# A nanobody on the acidic, leucine-centered face of CbpM

The most distinctive feature of this site is a leucine exposed between two glutamates. A binder must offer that stretch a greasy surface and, right beside it, positive charge or hydrogen-bonding groups. The target is the bacterial chaperone modulatory protein CbpM, and the binder is a nanobody. Everything below, structures and outcomes alike, was computed by a model that scores predicted interfaces; nothing was measured in a laboratory.

Target sequence (CbpM): MVHRYFRLEEVLRDLEVDREFVRVLEVEEIIHPKLSSEGETVLSAEDVERVRLARVLMRELEVNLPGVEVVLHLREELLSLQRQFGEILEQLVQELRKELSRR

Starting nanobody: QVQLVESGGGSVQAGGSLRLSCAASGYTLDNHLVAWFRQAPGKGDERVAVILVSLVITNYADSVKGRFTISQDNAKNTVYLQMNSLKPEDTALYYCASKDILLGARGRYNWGQGTQVTVSS

Numbering runs sequentially along each chain as shown, not by an antibody scheme.

The leucine is target Leu61, flanked by Glu60 and Glu62. In the starting model, binder Val50, Leu52, Ile57 and Asn59, all in CDR2, rested against it, as did Leu33 in CDR1. Framework Arg47 formed a salt bridge with target Glu60. In CDR3, Ile101 met target Val56, while Ala105 and Arg106 reached a second acidic patch at target Glu16.

Each mutant below was built on the running best, the most favorably predicted design up to that point.

## 1. Ala105Gly and Arg106Gly

The pair Ala105Gly and Arg106Gly, in CDR3, was evaluated for its effect on binding to the target, and the predicted call is favorable. In the starting design, Ala105 lay against target Glu16, and Arg106 both contacted that glutamate and formed a salt bridge with it. The two glycines kept only light contact there, with Gly105 also near target Asp14, Leu15 and Arg55. Elsewhere, binder Lys99 gained a salt bridge with target Glu60, and the backbone of Leu102 gained a hydrogen bond to target Arg52. These new contacts may have outweighed the lost one, but the two mutations were not separated. Both were carried forward.

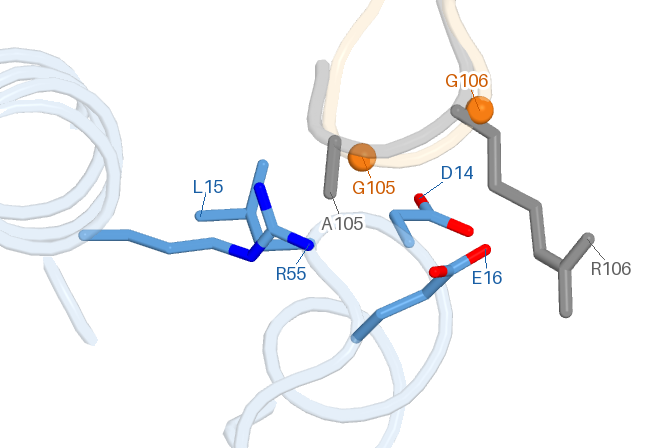
Ala105Gly and Arg106Gly beside target Asp14, Leu15, Glu16 and Arg55, with the old side chains in gray, the new ones in orange and the target's residues in blue. Here and below, any dashes link polar atoms that lie close in one sampled model; a bond that most other predictions lack is treated as absent in the text.

## 2. Leu52Asn and Gly104Ser

Carrying Leu52Asn in CDR2 and Gly104Ser in CDR3, the binder is probably a far weaker binder than the running best. Leu52 had been resting on target Leu61, and Gly104 had made slight contact with target Asp14, Leu15 and Arg52. The model could not place the mutant reliably, so its new contacts cannot be described. Asparagine is polar and would suit a leucine surface poorly, which may account for part of the loss; the share due to Ser104 is unknown. The running best was unchanged.

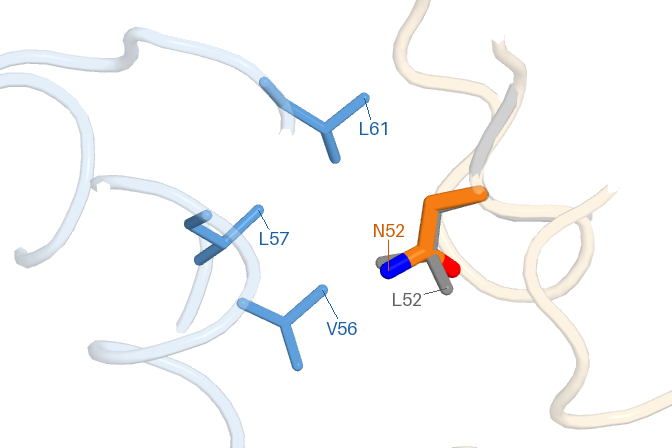
Leu52Asn laid onto the earlier design's pose, with target Val56, Leu57 and Leu61.

## 3. Ile57Glu

Applied to the running best, Ile57Glu is predicted to disfavor binding strongly. Ile57, in CDR2, had sat against target Leu61 and Val71, two nonpolar side chains. With glutamate there, the model gave no dependable arrangement of the complex. The likely reason is charge: a negative side chain gains nothing from leucine and valine, and target Glu60 and Glu62 are close by. This was a single mutation, so the predicted loss belongs to it alone. Ile57 stayed.

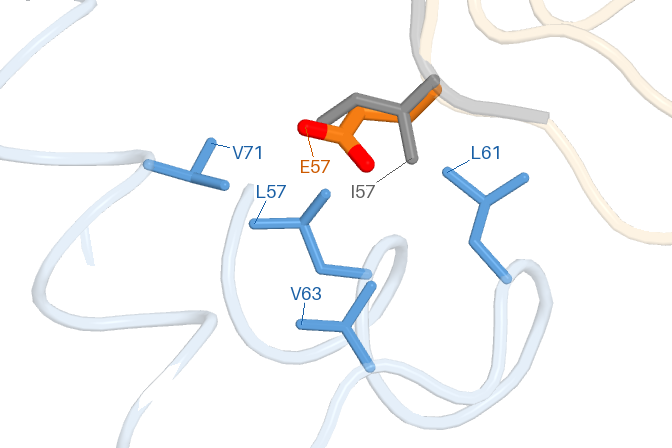
Ile57Glu laid onto the earlier design's pose, with target Leu57, Leu61, Val63 and Val71.

## 4. Leu55Asn and Ile57Tyr

For the variant with Leu55Asn and Ile57Tyr, both in CDR2, the predicted binding affinity declines sharply. Leu55 had rested on target Arg75, and Ile57 on target Leu61 and Val71. No trustworthy pose came back for the mutant. Tyrosine is larger than isoleucine and carries a polar hydroxyl, so it may fit this nonpolar spot badly, but Asn55 also removed a greasy side chain, and the two effects cannot be told apart. Neither mutation was kept.

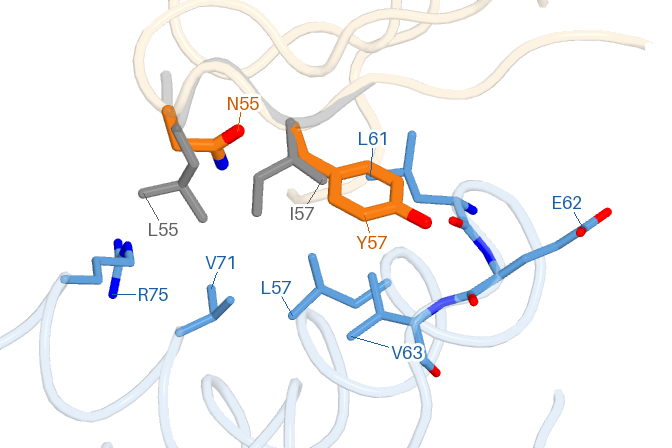
Leu55Asn and Ile57Tyr laid onto the earlier design's pose, with target Leu57, Leu61, Glu62, Val63, Val71 and Arg75.

## 5. Asn59Tyr

Given Asn59Tyr, the model would expect binding that is greatly diminished. Asn59, at the end of CDR2, had contacted target Leu61 and Glu62 and hydrogen-bonded to Glu62. The model lost confidence in how the tyrosine version sits, so no replacement contacts can be read. Tyrosine can also form hydrogen bonds, which makes its greater bulk the more likely problem. Asn59 remained in the running best.

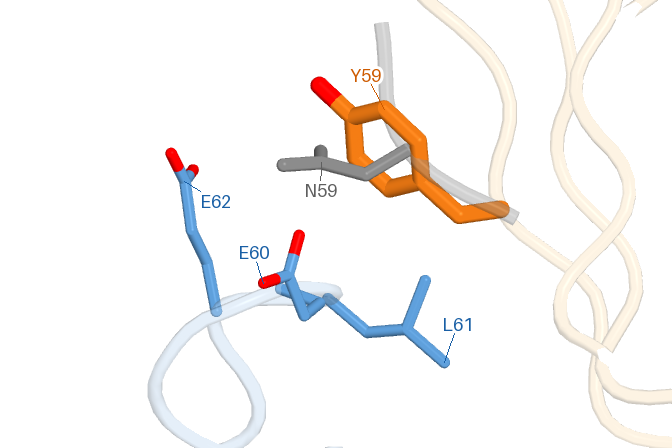
Asn59Tyr with target Glu60, Leu61 and Glu62.

## 6. Ile57Val, Asn59Gly, Gly105Glu and Gly106Leu

The variant with Ile57Val and Asn59Gly in CDR2, and Gly105Glu and Gly106Leu in CDR3, is set against the running best, and its predicted binding to the target is found to be far inferior. Before the change, Ile57 covered target Leu61 and Val71, Asn59 held its hydrogen bond to Glu62, and the two glycines lightly met the patch around target Glu16. The mutant's pose was too uncertain to interpret. One plausible liability is Glu105, which brings negative charge near target Asp14 and Glu16. With four mutations together, however, none can be singled out, and all were dropped.

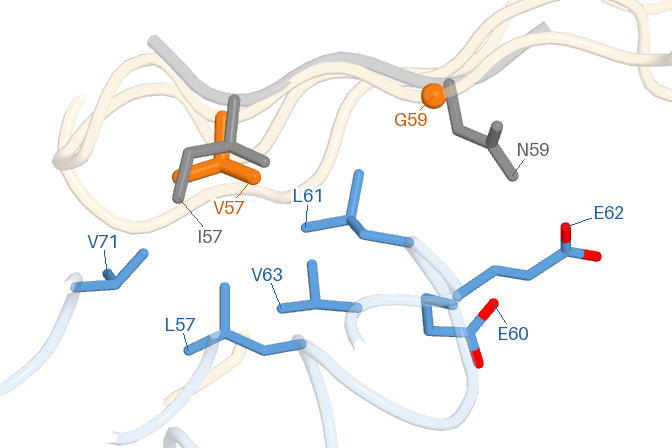
Ile57Val and Asn59Gly with target Leu57, Glu60, Leu61, Glu62, Val63 and Val71.

## 7. Asn59His

Asn59His was evaluated for its effect on binding to the target, and the predicted call is neutral. The histidine reproduced what the asparagine had done: contact with target Leu61 and Glu62, and a hydrogen bond to Glu62. Histidine is smaller than tyrosine and can still hydrogen-bond, which probably explains why it was tolerated here. With no predicted gain, the running best kept Asn59.

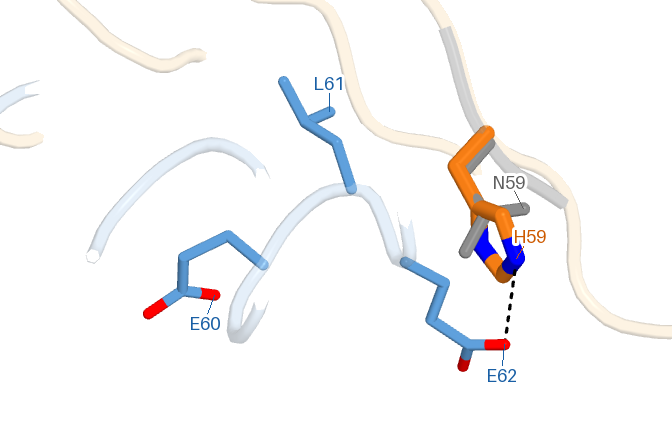
Asn59His with target Glu60, Leu61 and Glu62.

## 8. Leu33Val and Ile101Val

Carrying Leu33Val in CDR1 and Ile101Val in CDR3, the binder is probably no different a binder from the running best. Leu33 had touched target Glu60 and Leu61; Val33 kept only the Glu60 contact. Val101 held on to target Val56, as Ile101 had, and its backbone gained a hydrogen bond to target Arg52. Nearby, binder Leu52 now reached Val56 as well, while Asn59 gained a hydrogen bond to the backbone of Leu61 but no longer lay against Glu62. Valine is a slightly smaller nonpolar side chain, so small gains and losses may have canceled. The pair was not carried forward.

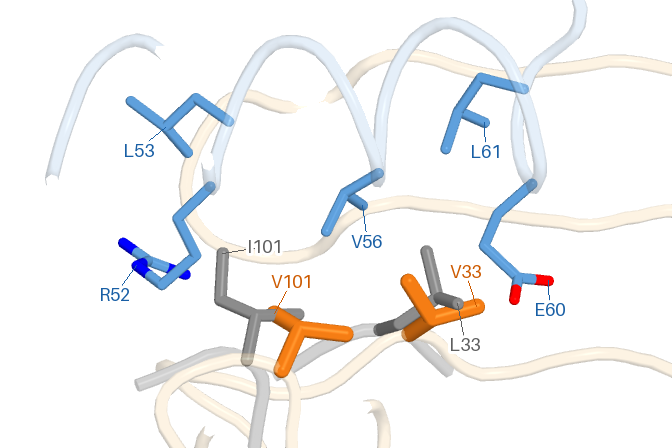
Leu33Val and Ile101Val with target Arg52, Leu53, Val56, Glu60 and Leu61.

## 9. Leu33Tyr, Asn59Ser, Leu102Phe and Gly106Lys

Applied to the running best, the combination of Leu33Tyr, Asn59Ser, Leu102Phe and Gly106Lys is predicted to disfavor binding strongly. Leu33 had been in contact with target Glu60 and Leu61, Asn59 with Leu61 and Glu62, and the backbone of Leu102 with Arg52 through a hydrogen bond; Gly106 only grazed Glu16. The model offered no firm pose for the mutant. Tyr33 and Phe102 are both bulkier than the leucines they replaced, so crowding is possible, but the four mutations were never separated. None was retained.

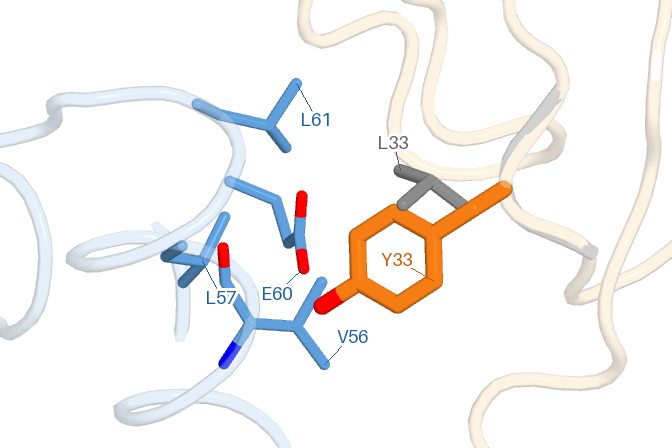
Leu33Tyr laid onto the earlier design's pose, with target Val56, Leu57, Glu60 and Leu61.

## 10. Val50Phe

For the Val50Phe variant, the predicted binding affinity declines sharply. Val50, at the start of CDR2, had nestled against target Leu61. Phenylalanine is also nonpolar, yet the complex could no longer be modelled with confidence. Polarity therefore cannot be the cause, and the much larger aromatic ring probably is. As a lone mutation, it bears the whole predicted loss. Val50 was kept.

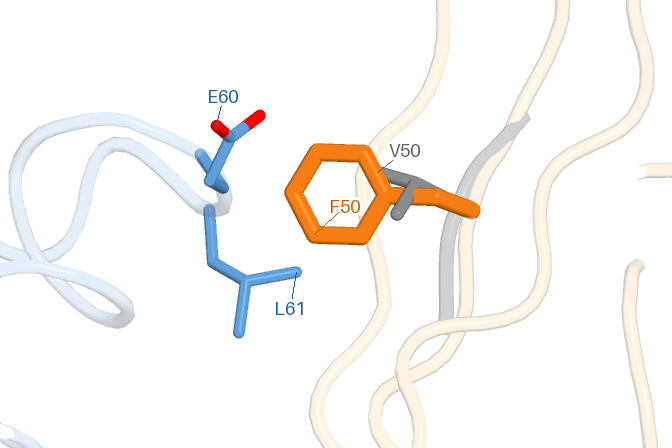
Val50Phe laid onto the earlier design's pose, with target Glu60 and Leu61.

## 11. Leu33Val and Leu103Phe

Given Leu33Val in CDR1 and Leu103Phe in CDR3, the model would expect binding that is essentially unaltered. Val33 again kept the contact with target Glu60 and gave up the one with Leu61. Leu103 had only brushed target Arg52, and Phe103 made no lasting contact with the target at all. Both changes swap one nonpolar side chain for another, and little contact was at stake, which fits the flat result. The running best stayed as it was.

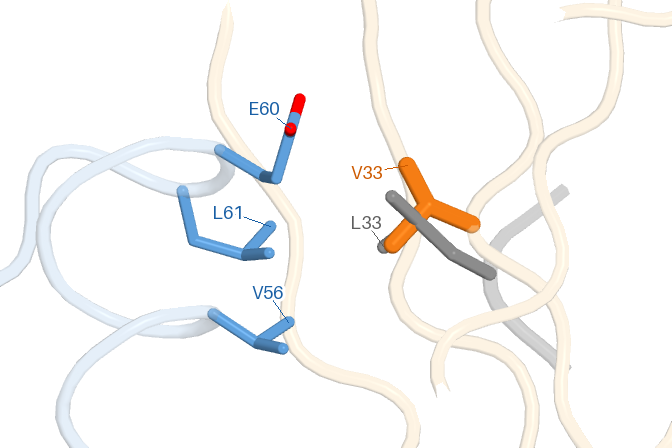
Leu33Val with target Val56, Glu60 and Leu61.

## 12. Leu52Pro, Asn59Ser, Lys99Tyr and Gly105Leu

The variant with Leu52Pro, Asn59Ser, Lys99Tyr and Gly105Leu is set against the running best, and its predicted binding to the target is found to be far inferior. The mutations replaced Leu52 on target Leu61, the Asn59 hydrogen bond to Glu62, the Lys99 salt bridge with Glu60, and a glycine loosely placed near Asp14, Leu15, Glu16 and Arg55. No usable pose emerged. Tyrosine cannot supply the positive charge that Lys99 offered to Glu60, which may have contributed, though the blame cannot be divided among four mutations. All were discarded.

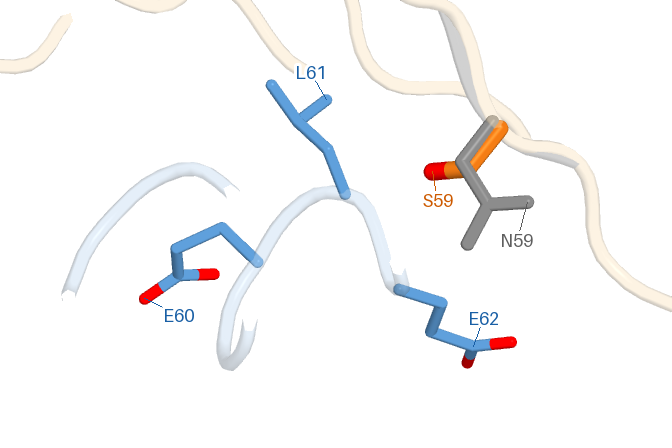
Asn59Ser laid onto the earlier design's pose, with target Glu60, Leu61 and Glu62.

## 13. Leu52Phe, Thr58Leu, Ile101Thr and Leu103Ser

The set Leu52Phe, Thr58Leu, Ile101Thr and Leu103Ser was evaluated for its effect on binding to the target, and the predicted call is strongly unfavorable. Leu52 had rested on target Leu61 and Ile101 on target Val56, while Thr58 and Leu103 made only slight contact, with Leu61 and Arg52 respectively. The model again failed to settle on a credible complex. Threonine is more polar than isoleucine and may suit Val56 less well, but the other three mutations could matter as much. The set was abandoned.

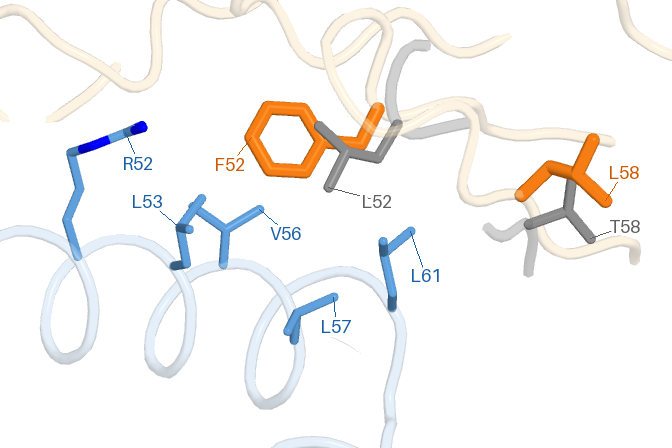
Leu52Phe and Thr58Leu with target Arg52, Leu53, Val56, Leu57 and Leu61.

## 14. Leu33Val, Leu102Ala, Leu103Phe and Arg108Pro

Carrying Leu33Val, Leu102Ala, Leu103Phe and Arg108Pro, the binder is probably a stronger binder than the running best. Val33 lightly touched target Val56, Glu60 and Leu61. Ala102 lost the backbone hydrogen bond to target Arg52, but the backbone of Ile101 made one instead. Phe103 brushed Asp14, Leu15 and Arg52, and position 108 had no steady target contact before or after. Leu52 now also met Val56, and Asn59 hydrogen-bonded to the backbone of Leu61. Since Leu33Val with Leu103Phe had been predicted neutral, Ala102 or Pro108 may have helped, but the contacts do not settle it. All four were carried forward.

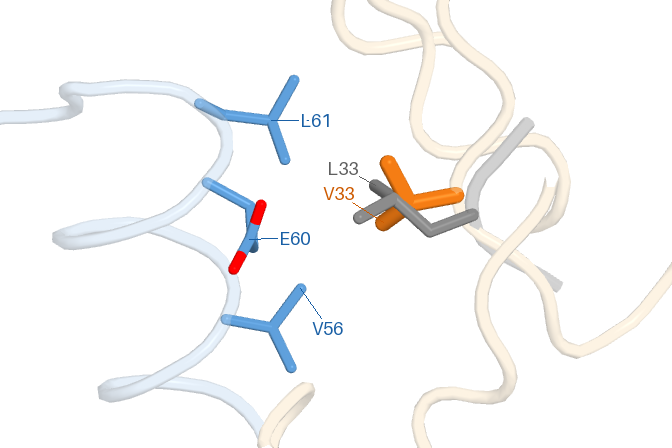
Leu33Val with target Val56, Glu60 and Leu61.

## 15. Gly106Arg

Applied to the running best, Gly106Arg is predicted to favor binding. Gly106 had only skimmed target Glu16 and Arg55. Arg106 lay against target Asp14 and Glu16, formed a salt bridge with Glu16 and hydrogen-bonded to the backbone of Asp14. Val33 and Lys99 also settled against Glu60, and Arg47 added a salt bridge with Glu62, while Asn59 lost its contact with the Leu61 side chain. Positive charge facing an acidic patch is the likely reason. The mutation restored the starting design's arginine, now beside Gly105 rather than Ala105, and it was carried forward.

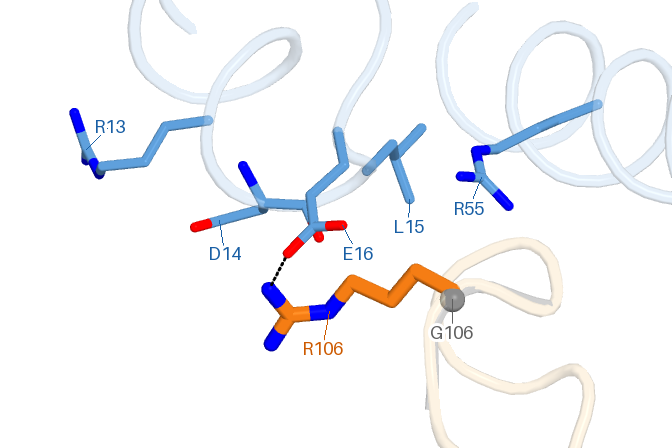
Gly106Arg with target Arg13, Asp14, Leu15, Glu16 and Arg55.

## 16. Leu55Gln and Lys99Arg

For the variant with Leu55Gln in CDR2 and Lys99Arg in CDR3, the predicted binding affinity declines sharply. Leu55 had rested on target Arg75, and Lys99 had both contacted target Glu60 and formed a salt bridge with it. The model found no convincing pose for the mutant. Arginine keeps the positive charge, so loss of charge does not explain the result; the more polar Gln55 or the larger Arg99 might, and the contacts cannot decide between them. Neither was adopted.

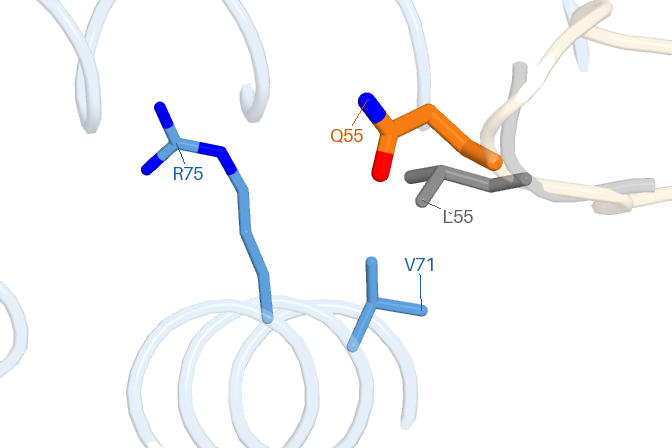
Leu55Gln with target Val71 and Arg75.

## The best design

The Gly106Arg mutant finished as the best overall, and its predicted binding is far better than the starting design's. It differs from the start by Leu33Val, Leu102Ala, Leu103Phe, Ala105Gly and Arg108Pro. The model is moderately confident in its interface.

Final nanobody: QVQLVESGGGSVQAGGSLRLSCAASGYTLDNHVVAWFRQAPGKGDERVAVILVSLVITNYADSVKGRFTISQDNAKNTVYLQMNSLKPEDTALYYCASKDIAFGGRGPYNWGQGTQVTVSS

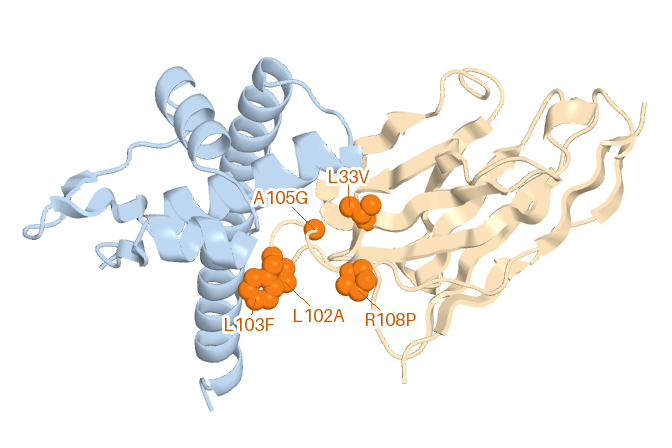
The whole final complex, with the target in pale blue, the binder in pale orange and the side chains that differ from the start as orange spheres.

## What this target wants from a binder

The predictions favor a compact nonpolar surface over target Leu61, Val56 and Val71. Val50, Leu52 and Ile57 supply most of it, with Ile101 on Val56. Val50 should stay small, since phenylalanine alone was predicted to be very damaging, and Ile57 should not become acidic. Asparagine, proline and phenylalanine at 52, and tyrosine at 57, appeared only in losing combinations, so they are suspect rather than proven faults. Position 33 accepts leucine or valine.

Around the leucine, the predictions favor groups that answer acid. Arg47, never varied, pairs with target Glu60 and Glu62, and Lys99 pairs with Glu60. Position 59 wants a modest hydrogen-bonding side chain: asparagine and histidine were predicted equivalent, and tyrosine much worse. Leu55 on target Arg75 is worth keeping, although both polar replacements were tested only alongside other changes.

At target Asp14 and Glu16, the clearest favorable choice is Arg106, tested alone against glycine. Gly105 beside it is promising but was never isolated; in the final model, the backbones of Gly104 and Gly105 both hydrogen-bond to target Arg55. The individual value of Ala102, Phe103 and Pro108 remains open. The main things to avoid are added negative charge, bulk against Leu61, and polar side chains where the target is greasy.